# Editing a nanobody against a PadR family regulator

The target is a PadR family transcriptional regulator from Deinococcus, possibly a single domain of it. The site combines a loop with neighbouring strands and a helix. The binder is a nanobody, numbered sequentially along its chain rather than by an antibody scheme.

Target sequence: MTNRKVTRNALQVLIVMARHPEKHQYALELSRDAEVNVGTIYAVLARLEQQGLVSSTVEGIDPIAEGRPARRYYLLTAEGLAAAREEIRKTQRLMTLGGRINA

Starting nanobody: DVQLQASGGGSVQAGGSLRLSCVASQNVSRFHSLGWYRQVPGSQRERVALIIGPYLEYAGSVEGRFTISRDNAKNSIYLQMNNLKPEDSAVYYCRAVSEYDYWGQGTQVTVSS

Predicted complex (target, then binder):
Amino acid sequence: MTNRKVTRNALQVLIVMARHPEKHQYALELSRDAEVNVGTIYAVLARLEQQGLVSSTVEGIDPIAEGRPARRYYLLTAEGLAAAREEIRKTQRLMTLGGRINA
Amino acid sequence: DVQLQASGGGSVQAGGSLRLSCVASQNVSRFHSLGWYRQVPGSQRERVALIIGPYLEYAGSVEGRFTISRDNAKNSIYLQMNNLKPEDSAVYYCRAVSEYDYWGQGTQVTVSS
Repeated sequence: MTNRKVTRNALQVLIVMARHPEKHQYALELSRDAEVNVGTIYAVLARLEQQGLVSSTVEGIDPIAEGRPARRYYLLTAEGLAAAREEIRKTQRLMTLGGRINA
Repeated sequence: DVQLQASGGGSVQAGGSLRLSCVASQNVSRFHSLGWYRQVPGSQRERVALIIGPYLEYAGSVEGRFTISRDNAKNSIYLQMNNLKPEDSAVYYCRAVSEYDYWGQGTQVTVSS
């Protein structure tokens, strides 16, 4: 058994990120798109980063030219993409079996 | 500060093949992701193929016919396009993503029936 246990919130974030794994994602956008509370999203992202499933970087923008502050963005790592795909496949397999959920 | 130069487009008949190339001004191994996109006039760009680390992804419409690859020594990525169909006609753009989004200038592919 790996230490890659994924909570429901983490799974929701991974699935949303895997739709466009090359897209720079921001915490508040992920909170909305993945339906994870704003009060929880940062802890979820920090844990995913600790697990090596996402990485984060502060933007290299000129805040004056862009008219906004630099923000932290997130990307799936290669390992994170593999994990997201595996969870999607597991969910699709369960739906094929008529929706029965294994505990 | 990164430039991508796309080439290899052209006209072919349906069933034919083309190989697109994209040369980067920096080592392609430094990017989070590398990919090919295509666009027909009046439509949004659509993702065709993507490399993230060792993983490859393809649009369903091209899977089995197109192959994305890279050559780190030549700072290049490629799209081998086999069994081309008229619906593959588009401008093809290479893309590299790191802290910034970098795009090539595009190369036209035209497939006649």

The target's loop P21 to H24 offers a proline ring and the acidic E22. Nearby are a strand carrying Y73, L75 and L76, the stretch from T57 to G60, and a helix face made of A78, L81, A82 and R85. However plausible they look, all structures and binding effects here are computed, not measured.

Each trial is compared with the parent sequence, the best design up to that point.

## Trial 1

The edit is L to F at position 50, in CDR2, where the leucine rests against the target's P21 and E22. Predicted affinity falls. The variant has no reliable pose, so poor accommodation of the larger ring among these neighbours is only a guess.

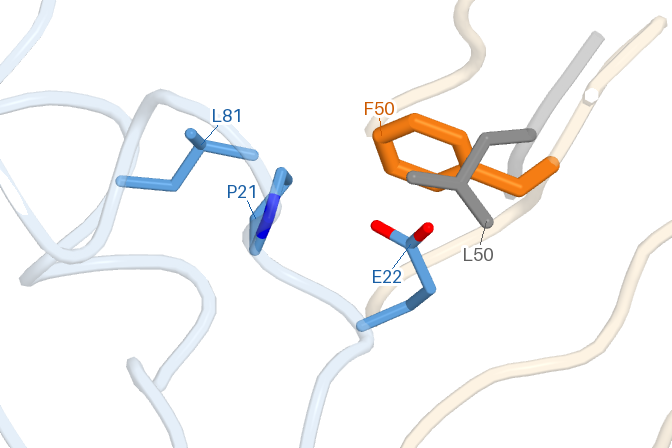
L to F at position 50 beside target P21, E22 and L81, with the old side chain gray, the new one orange and target residues blue. In every panel, a dashed line is a polar contact in that particular model; the description keeps to bonds found in a majority of the models.

## Trial 2

R to N at position 30 changes a CDR1 residue that makes no lasting contact with the target. The result is a fall in predicted affinity, with the binder's placement uncertain. The contacts do not explain it.

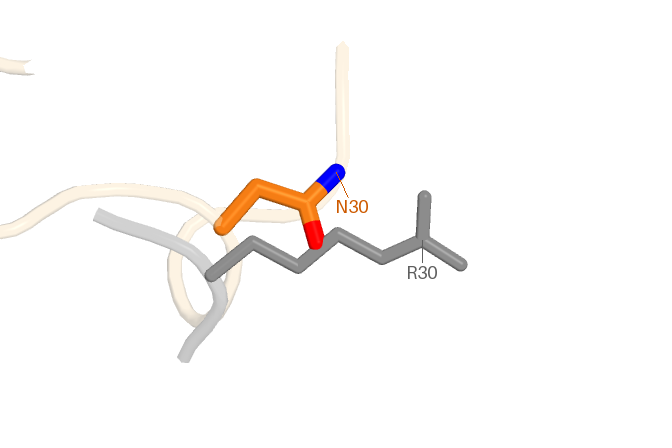
R to N at position 30, with no target residue near enough to draw.

## Trial 3

The edits are H to M at position 32, P to W at position 54 and S to V at position 98. H32 lies against the target's L75 and hydrogen-bonds to the L76 backbone, P54 grazes target A78, and the S98 backbone bonds to target H24.

Predicted affinity falls, and no dependable pose emerges. Methionine cannot match histidine's hydrogen bonding and tryptophan adds considerable bulk, but the loss cannot be assigned to any one edit.

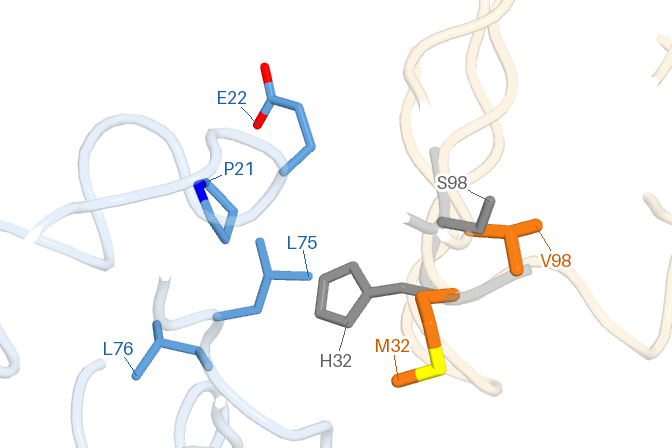
H to M at position 32 and S to V at position 98, overlaid on the earlier pose near target P21, E22, L75 and L76.

## Trial 4

In CDR1, S33 only brushes the target's E22. With S to N at position 33, predicted affinity falls. The model cannot place this variant with confidence, and such a faint original contact offers little explanation.

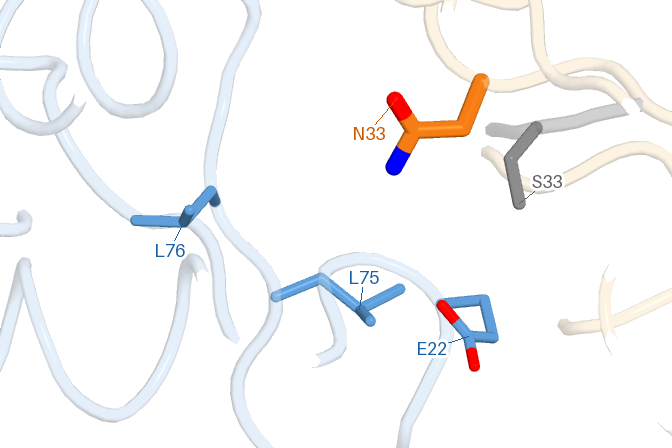
S to N at position 33, with target E22, L75 and L76.

## Trial 5

E to R at position 99 reverses the charge of a CDR3 residue that hardly reaches the target's H24 and Y73. Predicted affinity rises, and R99 joins the parent sequence.

The arginine hydrogen-bonds to the backbone of target V58 and lies against G60, while its own backbone bonds to Y73. Its length and hydrogen-bond donors probably suit this exposed main chain better than glutamate does. The gain comes even though binder I52 leaves target A78 and binder Y100 loses its bond to the G60 backbone.

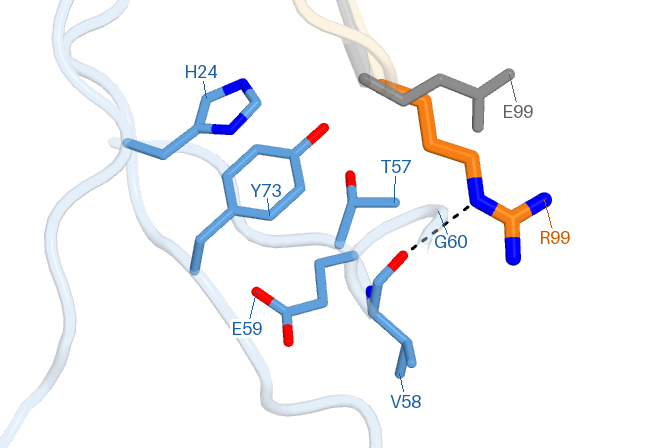
E to R at position 99, with target H24, V58, G60 and Y73 among the residues shown.

## Trial 6

S to F at position 33 puts an aromatic ring where serine skims the target's E22. Predicted affinity falls sharply. No trustworthy pose is found; the ring may not fit the interface as this parent sequence arranges it.

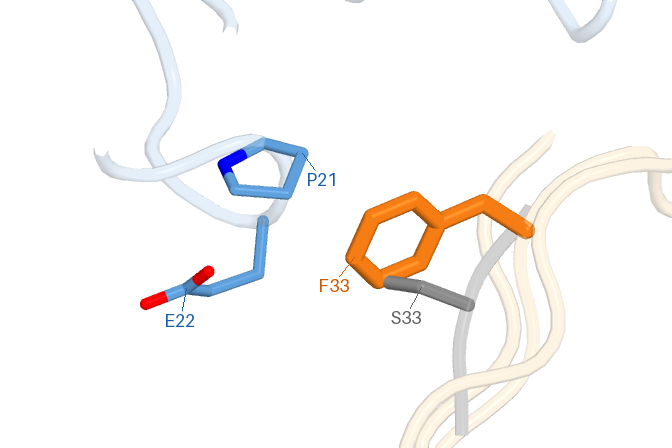
S to F at position 33, beside target P21 and E22.

## Trial 7

V97, in CDR3, sits against the target's H24, and the edit is V to L at position 97. Predicted affinity holds about level, so the valine stays.

Leucine reaches target E22 as well as H24. Framework residue R47 also gains packing on E22, but the binder's R95 loses its salt bridge to that glutamate. These changes may offset each other.

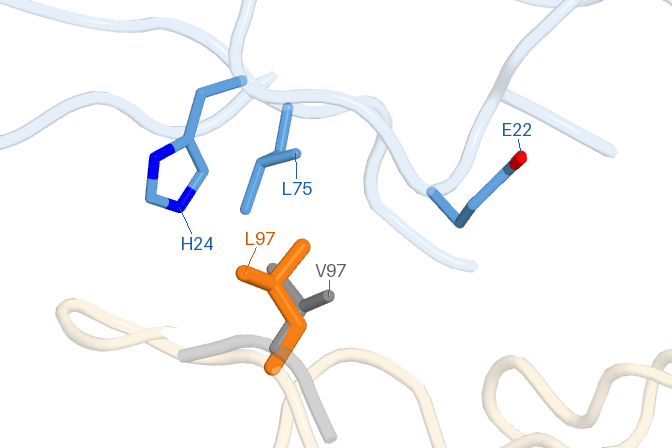
V to L at position 97, with target E22, H24 and L75.

## Trial 8

R to Y at position 95 replaces a CDR3 arginine that forms a salt bridge with the target's E22. There is little change in predicted affinity, and the edit is not kept.

The tyrosine packs against E22, as does binder S33, and Y100 recovers its bond to the target's G60 backbone. The new contacts seem to be a fair exchange for the charge pair.

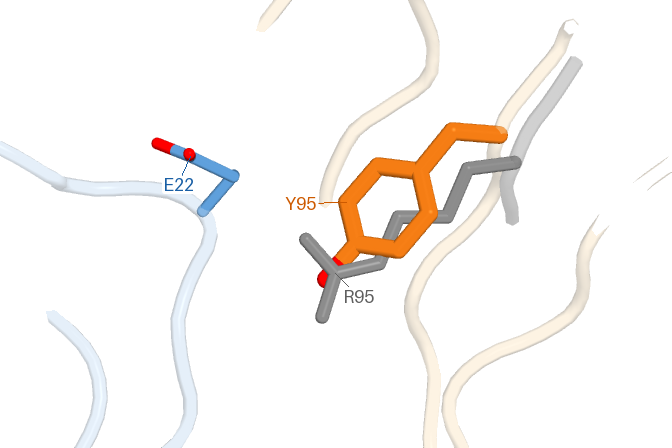
R to Y at position 95, next to target E22.

## Trial 9

Y55, in CDR2, covers the target's helix at A78 and A82. The edit is Y to R at position 55. A large fall in predicted affinity follows, with no settled pose. A flexible, charged chain is probably a poor cover for small nonpolar residues, particularly with the target's R85 nearby.

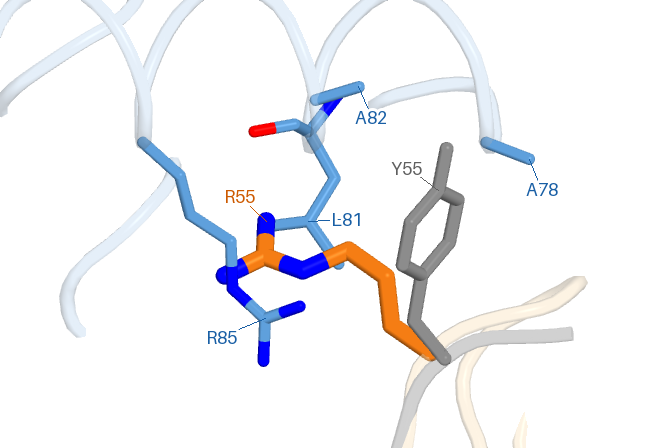
Y to R at position 55, overlaid on the earlier pose near target A78, L81, A82 and R85.

## Trial 10

Y to F at position 55 removes only the hydroxyl from the ring lying on target A78 and A82. Predicted affinity falls steeply, and the pose is unreliable. An aromatic ring alone appears insufficient here. The hydroxyl seems to matter, although the tyrosine shows no hydrogen bond to the target that would explain why.

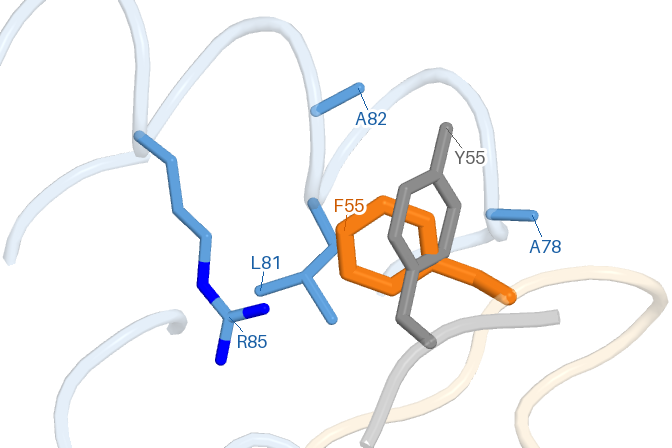
Y to F at position 55, with target A78, L81, A82 and R85.

## Trial 11

This trial combines L to F at position 50, L to I at position 56 and V to L at position 97. L50 touches the target's P21 and E22, the L56 backbone hydrogen-bonds to target R85, and V97 touches target H24.

Predicted affinity rises, and all three edits enter the parent sequence. F50 rests on P21, I56 has no persistent target contact, and L97 spans K23 and H24. Binder R47 now packs against E22, while R95 trades its salt bridge for a hydrogen bond to the E22 backbone.

Alone, F50 lowers predicted affinity in trial 1 and L97 makes no difference in trial 7, while I56 has no separate test. The edits may refit the target's loop jointly, but none can take the credit.

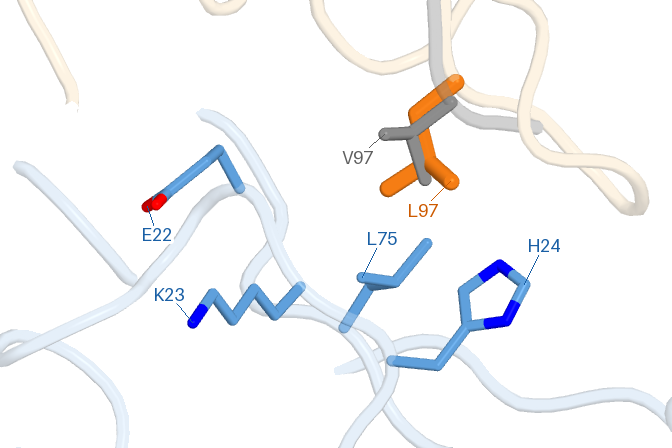
V to L at position 97, with target E22, K23, H24 and L75.

## Trial 12

The edits are H to R at position 32, F to L at position 50 and I to F at position 52. H32 contacts the target's L75 and the L76 backbone, F50 lies on P21, and I52 touches P21 and L81.

Predicted affinity falls a long way, leaving no credible pose. Redistributing bulk around P21 while adding charge beside L75 could spoil the fit, but the individual effects cannot be separated.

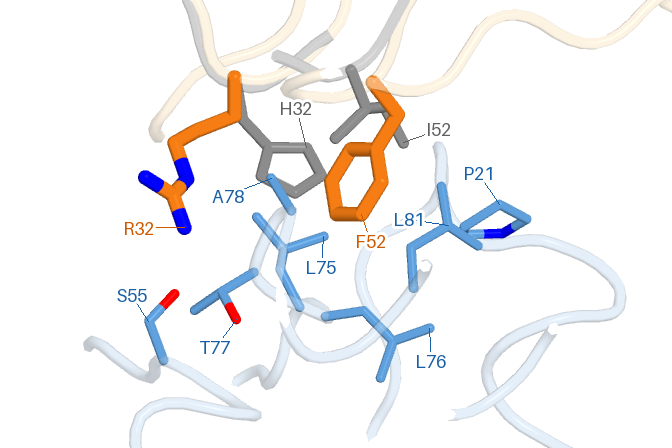
H to R at position 32 and I to F at position 52, overlaid on the earlier pose near target P21, L75, L76, A78 and L81.

## Trial 13

R to Y at position 95 is tried on the current parent sequence, where the arginine hydrogen-bonds to the backbone of target E22. Predicted affinity rises, and Y95 is carried forward.

Tyrosine keeps that bond and adds packing against E22, while binder L97 extends to target L75. Unlike in trial 8, there is no salt bridge to give up, which may be why the same edit now pays.

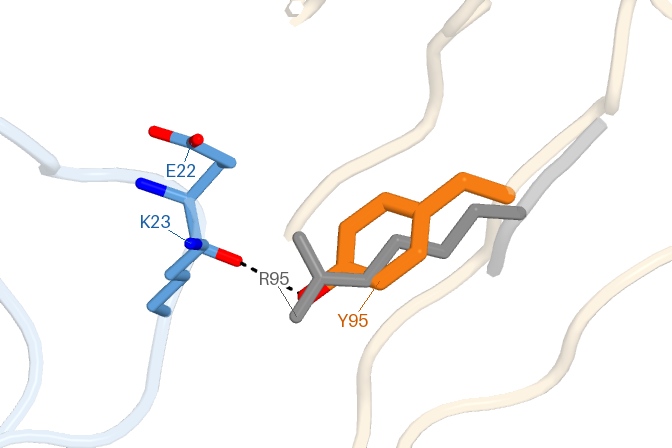
R to Y at position 95, with target E22 and K23.

## Trial 14

Y100, in CDR3, lies against the target's G60 and hydrogen-bonds to its backbone. Y to F at position 100 leaves predicted affinity essentially unchanged, and the tyrosine is retained. Phenylalanine keeps the packing without the bond, suggesting that this hydroxyl contributes little.

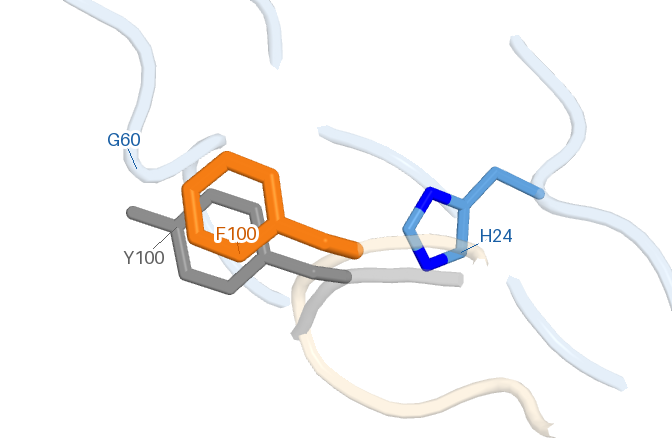
Y to F at position 100, with target H24 and G60.

## Trial 15

F to K at position 50 comes with L to F at position 97 and Y to F at position 100. On the target, F50 covers P21, L97 touches K23, H24 and L75, and Y100 packs and hydrogen-bonds at G60.

Predicted affinity falls heavily, and the binder has no convincing placement. Since F100 alone is neutral, suspicion rests on the charged lysine beside proline, the bulkier ring at 97, or both.

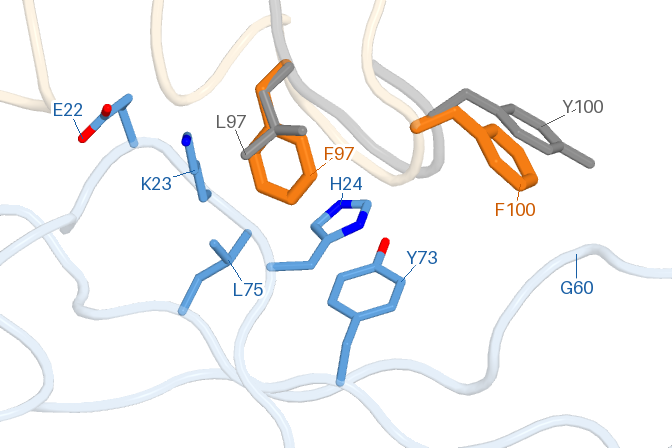
L to F at position 97 and Y to F at position 100, overlaid on the earlier pose near target E22, K23, H24, G60, Y73 and L75.

## Trial 16

L to I at position 97 moves the branch point of a side chain touching the target's K23, H24 and L75. Predicted affinity falls.

Isoleucine retains only H24. Binder D101 gains a hydrogen bond to that histidine, but Y95 loses its bond to the E22 backbone. Branching near the main chain, as in valine, probably limits the reach that leucine provides.

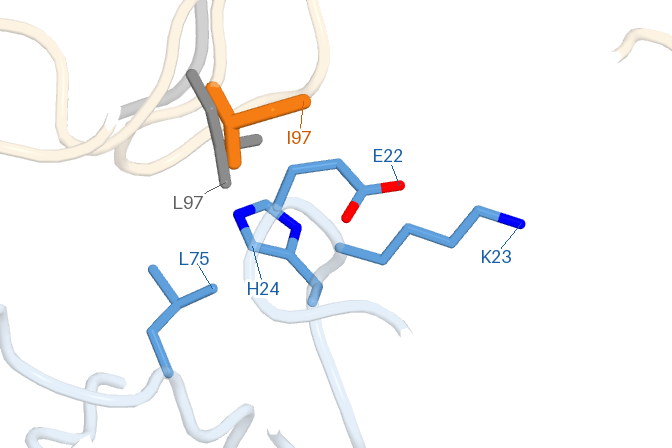
L to I at position 97, with target E22, K23, H24 and L75.

## Trial 17

The edit is S to F at position 33, where the serine now packs against the target's E22. Predicted affinity rises, and F33 becomes part of the parent sequence.

The ring covers both P21 and E22, and its neighbours adjust. Binder F50 reaches target L81, I52 leaves P21, and Y37 loses its hydrogen bond to E22. R47 shifts its packing from E22 to P21 and comes close to the like-charged target R85.

The same edit is very costly in trial 6. The intervening edits at positions 50, 56, 95 and 97 may have created a setting in which the ring can lie against the proline.

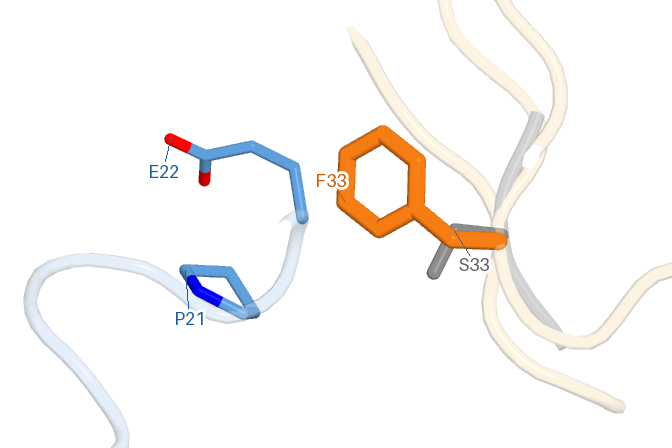
S to F at position 33, beside target P21 and E22.

## Trial 18

Y to F at position 100 is tested with the tyrosine hydrogen-bonded to the target's G60 backbone. Predicted affinity stays about where it is, and the edit is not adopted.

F100 packs against G60 as binder R99 loses that contact, and the S98 backbone gains a bond to target Y73. This edge of the interface appears to accept either ring.

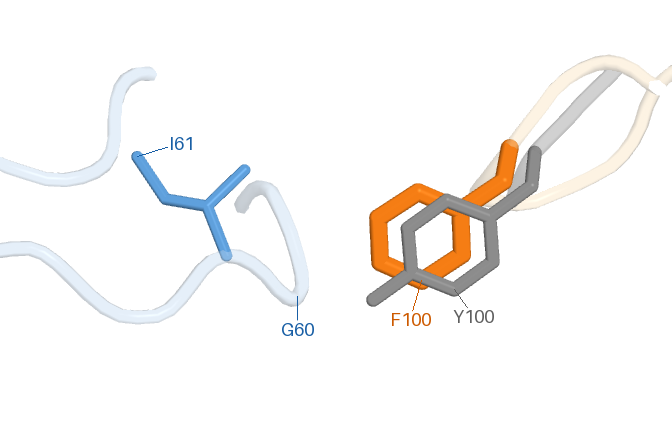
Y to F at position 100, with target G60 and I61.

## Trial 19

R30 has no stable contact with the target, and the edit is R to N at position 30. Predicted affinity hardly moves, so the arginine remains. Asparagine makes no stable contact either, and the contacts leave the difference from trial 2 unexplained.

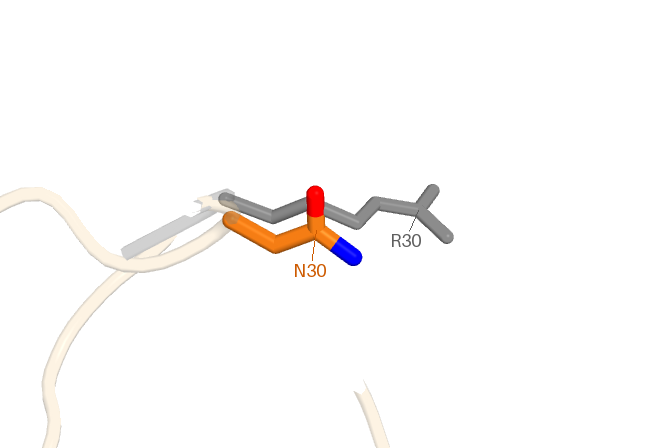
R to N at position 30, with no target residue close enough to show.

## What the target wants from a binder

The best design is the one from trial 17, carrying F33, F50, I56, Y95, L97 and R99. Its predicted affinity is far above that of the start, although the modelled interface is only moderately certain.

Final nanobody: DVQLQASGGGSVQAGGSLRLSCVASQNVSRFHFLGWYRQVPGSQRERVAFIIGPYIEYAGSVEGRFTISRDNAKNSIYLQMNNLKPEDSAVYYCYALSRYDYWGQGTQVTVSS

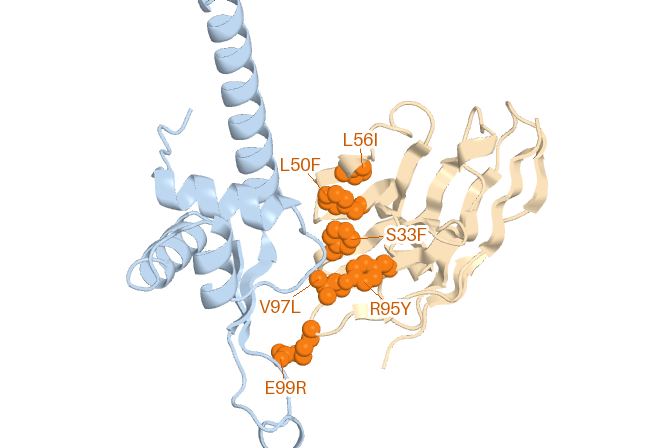
The final complex, with the target pale blue, the binder pale orange and side chains that differ from the start as orange spheres.

The predictions favor close packing around the target's loop from P21 to H24. Binder F33 and F50 cover P21, Y95 packs on E22 and bonds to its backbone, and L97 spans E22 to H24. R47 supplies a salt bridge to E22. The benefit of the aromatic residues depends on their neighbours, so they are best treated as a set.

On the target's helix, the predictions favor tyrosine at binder position 55, over A78, L81 and A82. Binder I52 and P54 also touch A78, and E57 pairs with R85, though none of these is tested alone. Toward the strands, the favored residue at 99 is arginine, whose long side chain donates a hydrogen bond to the target's V58 backbone. H32 holds L75 and the L76 backbone, and is replaced only in combinations that lower predicted affinity. Position 100 accepts tyrosine or phenylalanine beside G60.

The predictions argue against arginine or phenylalanine at 55, isoleucine in place of leucine at 97, and combining lysine at 50 with phenylalanine at 97. They also caution against adding a ring at 33 or 50 without considering the side chains around it.